# Fitting an antibody to an RlpA-like barrel

An arginine sits in a loop of our target, and the antibody we will follow began with acidic side chains gathered around it. The target is an RlpA-like double-psi beta-barrel domain-containing protein from a flowering plant. All structures and outcomes here came from calculation, and none was measured.

The target: MAASSPSGTLTCAGTAYPTCSPPVSSSTAALLTLNDFSEGGDGGGPSECDESYHANTERVVVLSIGWYAGGSRCGKMINITASNGRKMTVKVVDECDSRNGCDPGHAGQPPCRNNIVDGSKAVWEALGLNQDLGVVPITWSMA

The starting Fv: VH: EVQLVQSGAEVKKPGESLKISCKGSGYTFTDHEIHWVRQAPGQRLEWMGSIDPLYGVPAYNQKFKDRFVFSLDTSVSTAYLQISSLKAEDTAVYYCARDELLYLAYWGQGTTVTVSS VL: DIQMTQSPSSVSASVGDRVTITCSASQGITNIVNWYQQKPGKAPKLLIYHATSLQSGVPSRFSGSGSGTDFTLTISSLQPEDFATYYCQYDFQYPLTFGGGTKLEIK

Binder residues carry H: or L: for the heavy or light chain, and target residues have no prefix. Numbering is sequential along each chain.

Our arginine, Arg113, formed salt bridges with H:Glu33, H:Asp99 and L:Asp91. Nearby, the antibody covered strand residues including Tyr17, Pro18, Leu31 and Val135. Each round made substitutions in the best design so far, the incumbent.

## Round 1

We begin with H:L102Q/L:T52S/L:Q93R. In CDR-H3, H:Leu102 lay against Leu31 and Arg113. L:Thr52 in CDR-L2 had no steady partner, while L:Gln93 in CDR-L3 touched Pro110 and hydrogen-bonded to Gln109.

Computed binding went up, and this became the incumbent. H:Gln102 kept the leucine's contacts and added a hydrogen bond to Asn115, while L:Ser52 grazed Leu133. L:Arg93 lay along Gln109, Pro111 and Cys112 and bonded to the Pro110 backbone. Elsewhere, H:Glu33 gained a hydrogen bond to Asn114 and H:Leu54 reached Pro23, though L:Asp91 lost its backbone bond to Arg113. An amide at H:102 plausibly suited this partly polar spot, but no substitution was tested alone.

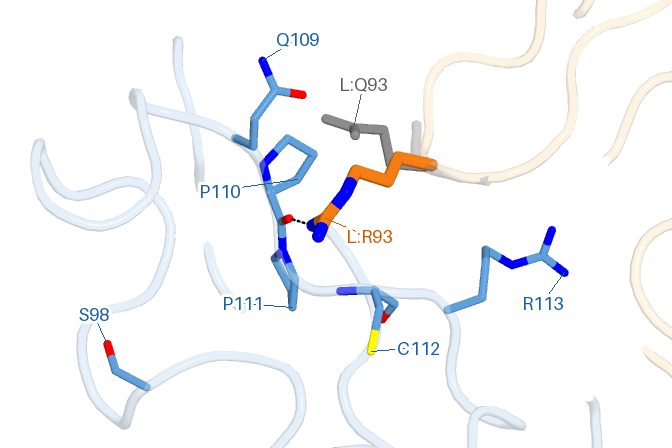
L:Q93R beside Gln109 through Arg113, with the old side chain gray, the new one orange and target residues blue. In every panel, a dashed line is a polar contact in that particular model; the discussion ignores those that don't recur across predictions.

## Round 2

Next came L:I32R/L:H50N/L:R93K. L:Ile32 in CDR-L1 touched Val135, L:His50 in CDR-L2 touched Leu31 and Val135, and L:Arg93 followed the loop around Pro110.

The calculation strongly disfavored the set and could not place the antibody reliably. Putting a charge against nonpolar Val135 may have contributed.

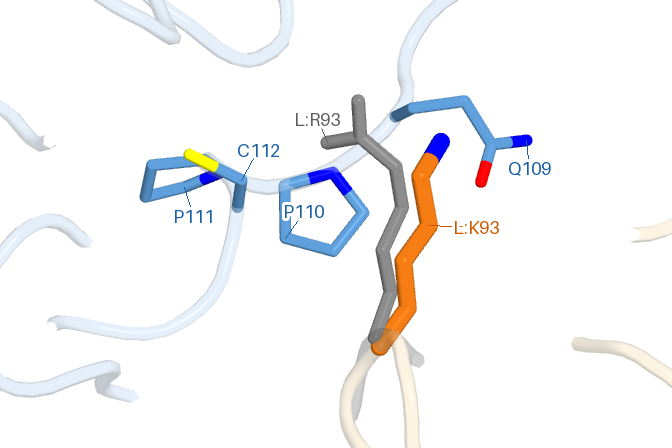
L:R93K overlaid on the incumbent's pose, near Gln109 through Cys112.

## Round 3

H:Y55F/H:A59S/L:Y94P involved both chains. In CDR-H2, H:Tyr55 rested on Cys20 and H:Ala59 on Pro18. In CDR-L3, L:Tyr94 met Tyr17 and Arg113.

Computed binding fell sharply, and no dependable complex emerged. Proline removes the aromatic ring and restricts the backbone, either of which could have disturbed the fit around Arg113.

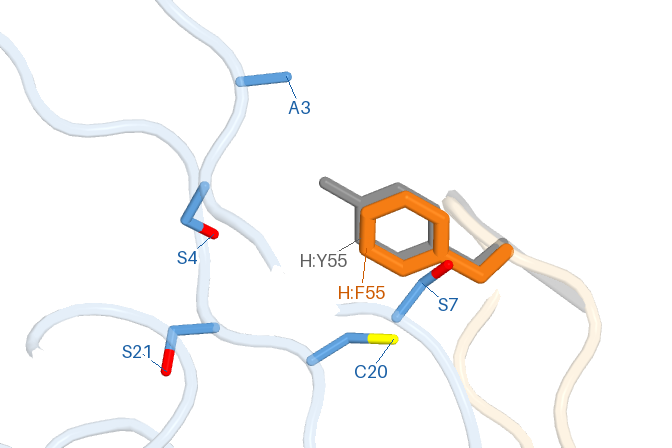
H:Y55F overlaid on the incumbent's pose, near Ser4, Cys20 and Ser21.

## Round 4

H:A59Y/H:L101M/L:I32W replaced aliphatic side chains. H:Ala59 touched Pro18, H:Leu101 in CDR-H3 touched Leu31 and Asn115, and L:Ile32 touched Val135.

This was predicted to be highly deleterious. The new rings may have crowded the target's strands, although there was no trustworthy pose to show it.

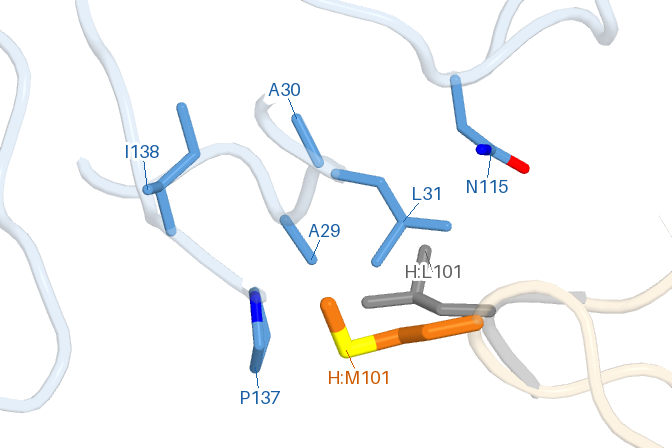
H:L101M overlaid on the incumbent's pose, near Ala30, Leu31 and Asn115.

## Round 5

Now consider L:N31S/L:Y94R/L:L96V. L:Asn31 in CDR-L1 hydrogen-bonded to the helical backbone at Asp132 and Leu133. L:Tyr94 leaned on Tyr17 and Arg113, and L:Leu96 just brushed that arginine.

The combination was computed to be very unfavorable, with the binding geometry unresolved. One suspect is repulsion between L:Arg94 and Arg113.

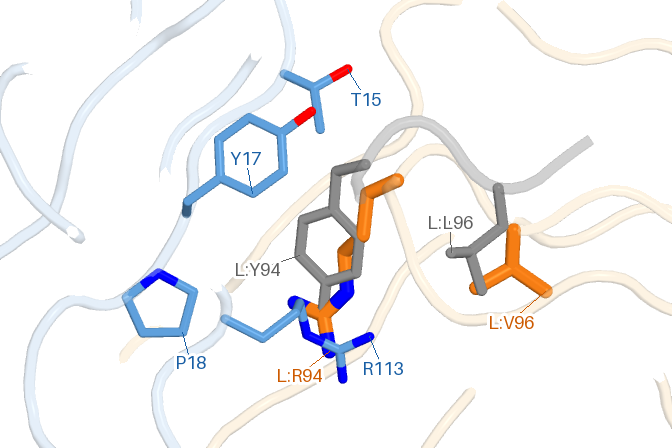
L:Y94R/L:L96V with Thr15, Tyr17, Pro18 and Arg113.

## Round 6

H:E33K/L:N31G changed polar contacts. H:Glu33 in CDR-H1 paired with Arg113 and bonded to Asn114, while L:Asn31 held the backbone of Asp132 and Leu133.

Computed binding dropped steeply, leaving no credible pose. Reversing a charge beside Arg113 is a likely cause, though losing the asparagine's hydrogen bonds could also have mattered.

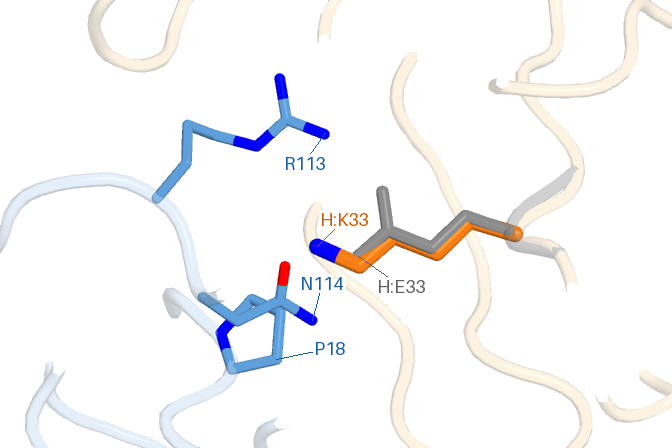
H:E33K overlaid on the incumbent's pose, near Pro18, Arg113 and Asn114.

## Round 7

H:L54Y/H:Y55L/L:N31G combined the same glycine with a swap in CDR-H2, where H:Leu54 touched Pro23 and H:Tyr55 touched Cys20.

The variant was heavily disfavored by the calculation and had no reliable placement. Sharing L:N31G with the previous round made that substitution a suspect without isolating it.

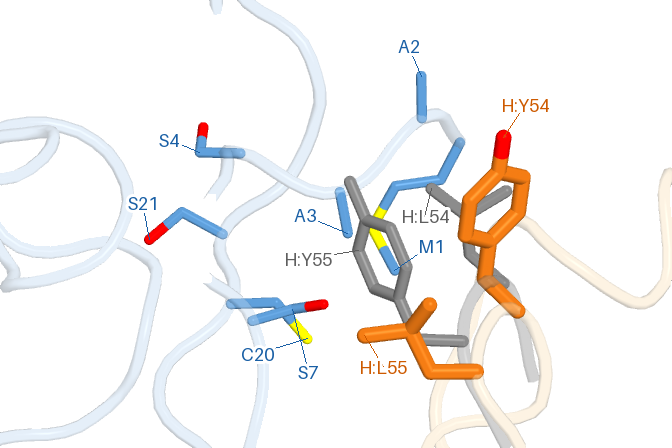
H:L54Y/H:Y55L with Met1 through Ser4, Cys20 and Ser21.

## Round 8

H:L101F/L:Y94H followed. H:Leu101 sat against Leu31 and Asn115, and L:Tyr94 against Tyr17 and Arg113.

The pair was predicted to be severely deleterious, and its contacts could not be assigned. Phenylalanine may have been too bulky, or histidine a poor stand-in for the longer tyrosine.

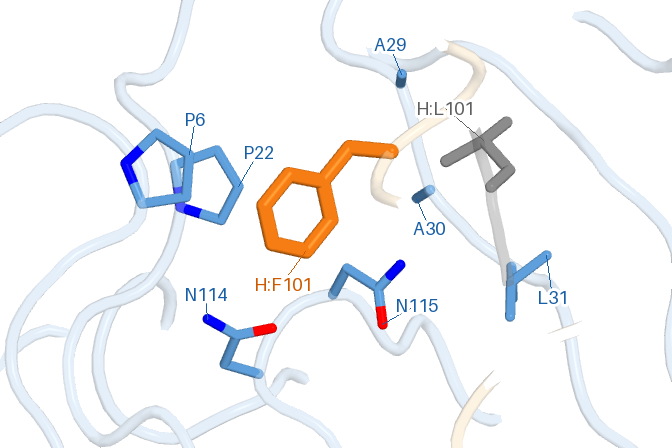
H:L101F with Ala30, Leu31, Asn114 and Asn115.

## Round 9

L:F92Y/L:Y94K stayed within CDR-L3, where L:Phe92 contacted Ile116 and L:Tyr94 flanked Arg113.

Computed binding went far down, with no convincing arrangement of the partners. A hydroxyl near nonpolar Ile116 and a positive charge near Arg113 could each have been costly.

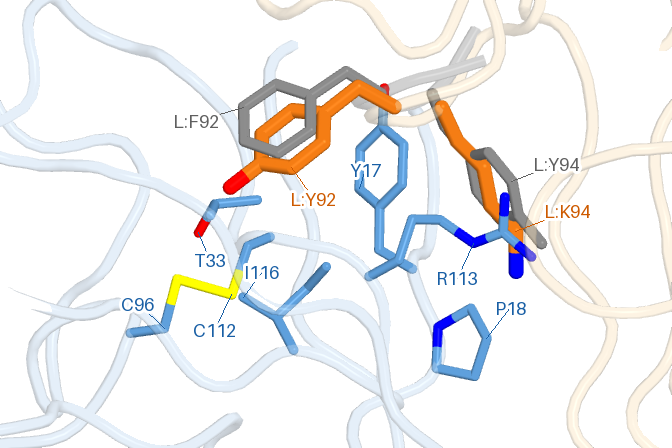
L:F92Y/L:Y94K overlaid on the incumbent's pose, near Tyr17, Arg113 and Ile116.

## Round 10

H:Y55S/H:A59W shrank the residue on Cys20 and enlarged the one on Pro18.

The exchange was computed to be unfavorable, so the incumbent stayed. H:Trp59 spread across Thr15, Tyr17 and Pro18, but H:Ser55 hardly reached Cys20, and H:Leu54 lost Pro23. Apparently, extra contact at one end of CDR-H2 did not repay the losses at the other.

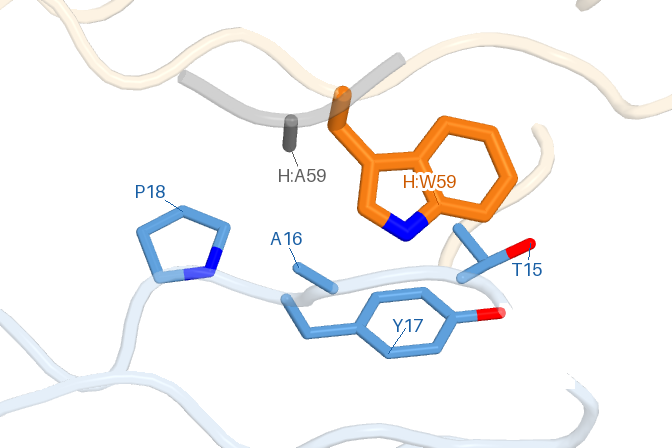
H:A59W with Thr15 through Pro18.

## Round 11

Then came L:N31F/L:R93G/L:P95K. L:Asn31 bonded to the target's helical backbone, L:Arg93 ran from Gln109 to Cys112, and L:Pro95 had no lasting target contact.

The calculation disfavored this by a wide margin and gave no firm pose. Besides removing hydrogen-bonding side chains, the set may have loosened CDR-L3 by adding a glycine and removing a proline.

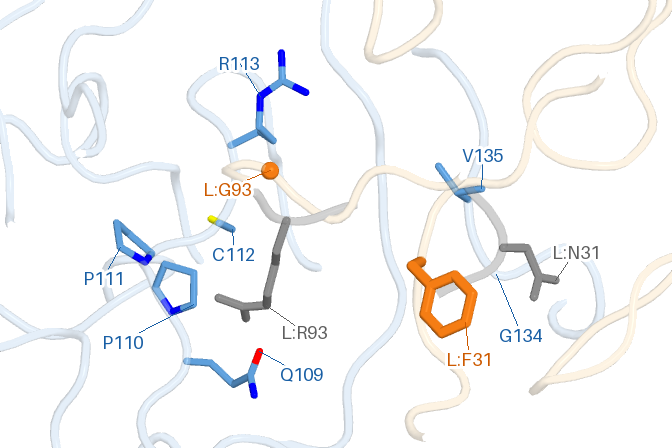
L:N31F/L:R93G overlaid on the incumbent's pose, near Gln109 through Arg113, Gly134 and Val135.

## Round 12

L:D91K/L:R93D reversed charges in CDR-L3. L:Asp91 had paired with Arg113, and L:Arg93 had bonded to the Pro110 backbone.

The predicted effect was strongly deleterious, and the complex was left uncertain. Net charge was unchanged, but a lysine in place of an acidic partner would probably repel Arg113.

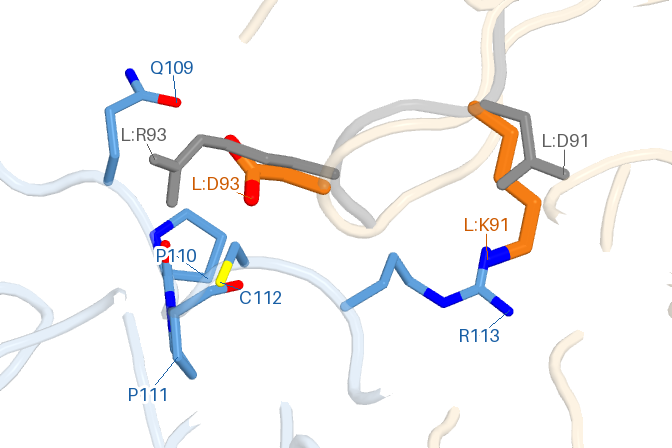
L:D91K/L:R93D overlaid on the incumbent's pose, near Gln109 through Arg113.

## Round 13

In L:I32Y/L:R93V/L:Y94Q, the outgoing isoleucine touched Val135, the arginine lined the Pro110 loop, and the tyrosine met Tyr17 and Arg113.

Computed binding plunged, with no dependable structure to inspect. Proline, arginine, histidine, lysine and now glutamine at L:94 had all accompanied large predicted losses. That suggests the tyrosine itself mattered, although it was never changed alone.

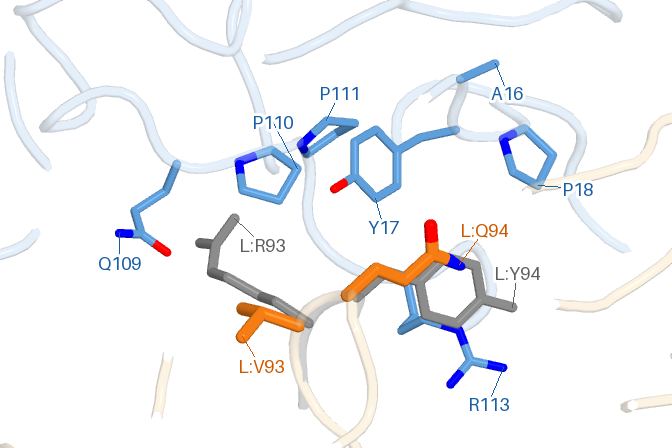
L:R93V/L:Y94Q overlaid on the incumbent's pose, near Tyr17, Pro18, Pro110 and Arg113.

## Round 14

H:D99S/H:Q102K/L:D91P altered both CDR3 loops. Each aspartate formed a salt bridge with Arg113, while H:Gln102 touched Leu31 and Arg113 and bonded to Asn115.

These substitutions were computed to be highly unfavorable, and no reliable pose resulted. Removing the acids while adding lysine probably made the site inhospitable to Arg113.

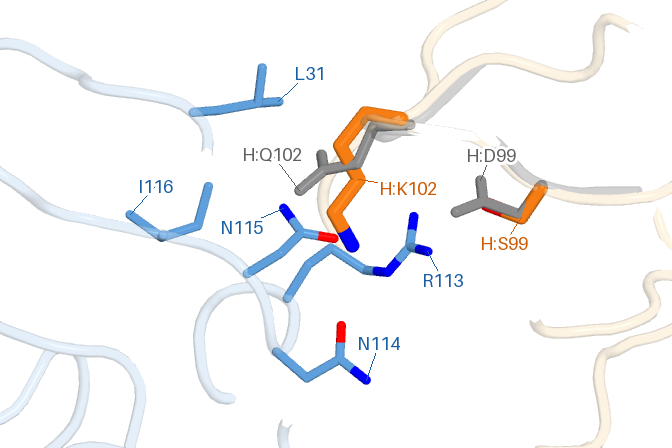
H:D99S/H:Q102K overlaid on the incumbent's pose, near Leu31, Arg113 and Asn115.

## Round 15

L:S52W/L:R93Q revisited earlier positions. L:Ser52 skimmed Leu133, and L:Arg93 lay along Gln109 through Cys112.

The pair was predicted to be beneficial and became the incumbent. L:Trp52 rested against Leu133, L:Gln93 touched Pro110 and kept the bond to its backbone, and H:Gln102 added packing against Asn115. Covering a leucine with a broad indole ring is a plausible explanation, but the restored glutamine may share the credit.

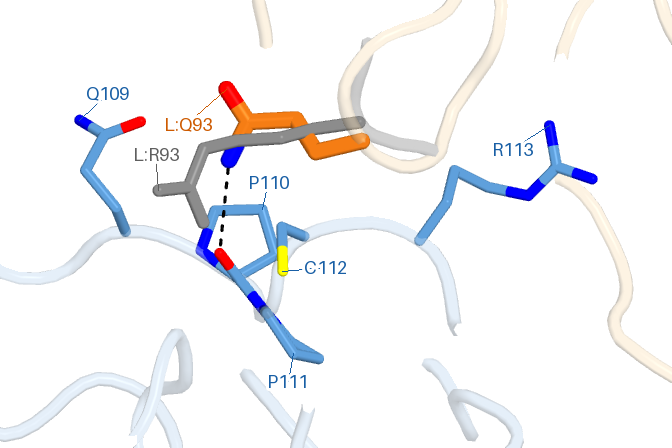
L:R93Q with Gln109 through Arg113.

## What the target wants

The best design overall came from round 15: VH: EVQLVQSGAEVKKPGESLKISCKGSGYTFTDHEIHWVRQAPGQRLEWMGSIDPLYGVPAYNQKFKDRFVFSLDTSVSTAYLQISSLKAEDTAVYYCARDELQYLAYWGQGTTVTVSS VL: DIQMTQSPSSVSASVGDRVTITCSASQGITNIVNWYQQKPGKAPKLLIYHAWSLQSGVPSRFSGSGSGTDFTLTISSLQPEDFATYYCQYDFQYPLTFGGGTKLEIK

Its net substitutions were H:L102Q/L:T52W. The calculation favored it greatly over the start, with moderate confidence in the modelled interface.

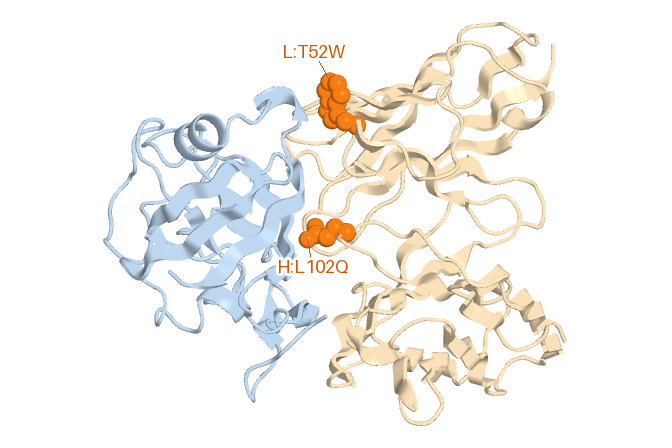
The final complex, with the target pale blue, the binder pale orange and the side chains from H:L102Q/L:T52W as orange spheres.

So what should we take away? The predictions favor acids at H:33, H:99 and L:91 around Arg113, with L:Tyr94 alongside and L:Phe92 covering Cys112 and Ile116. They favor amides where hydrogen bonds are available: H:Gln102 at Asn115, L:Asn31 at the Asp132 and Leu133 backbone, and L:Gln93 at Pro110, where arginine also fitted. Nonpolar patches were met by H:Ala59 on Pro18, H:Leu101 on Leu31, L:Ile32 and L:His50 on Val135, and L:Trp52 on Leu133.

Because substitutions always came in groups, the warnings are inferences. The predictions argue against removing acids or placing positive charges next to Arg113, replacing L:Tyr94 or L:Asn31, and forcing bulkier side chains into L:32 or H:101.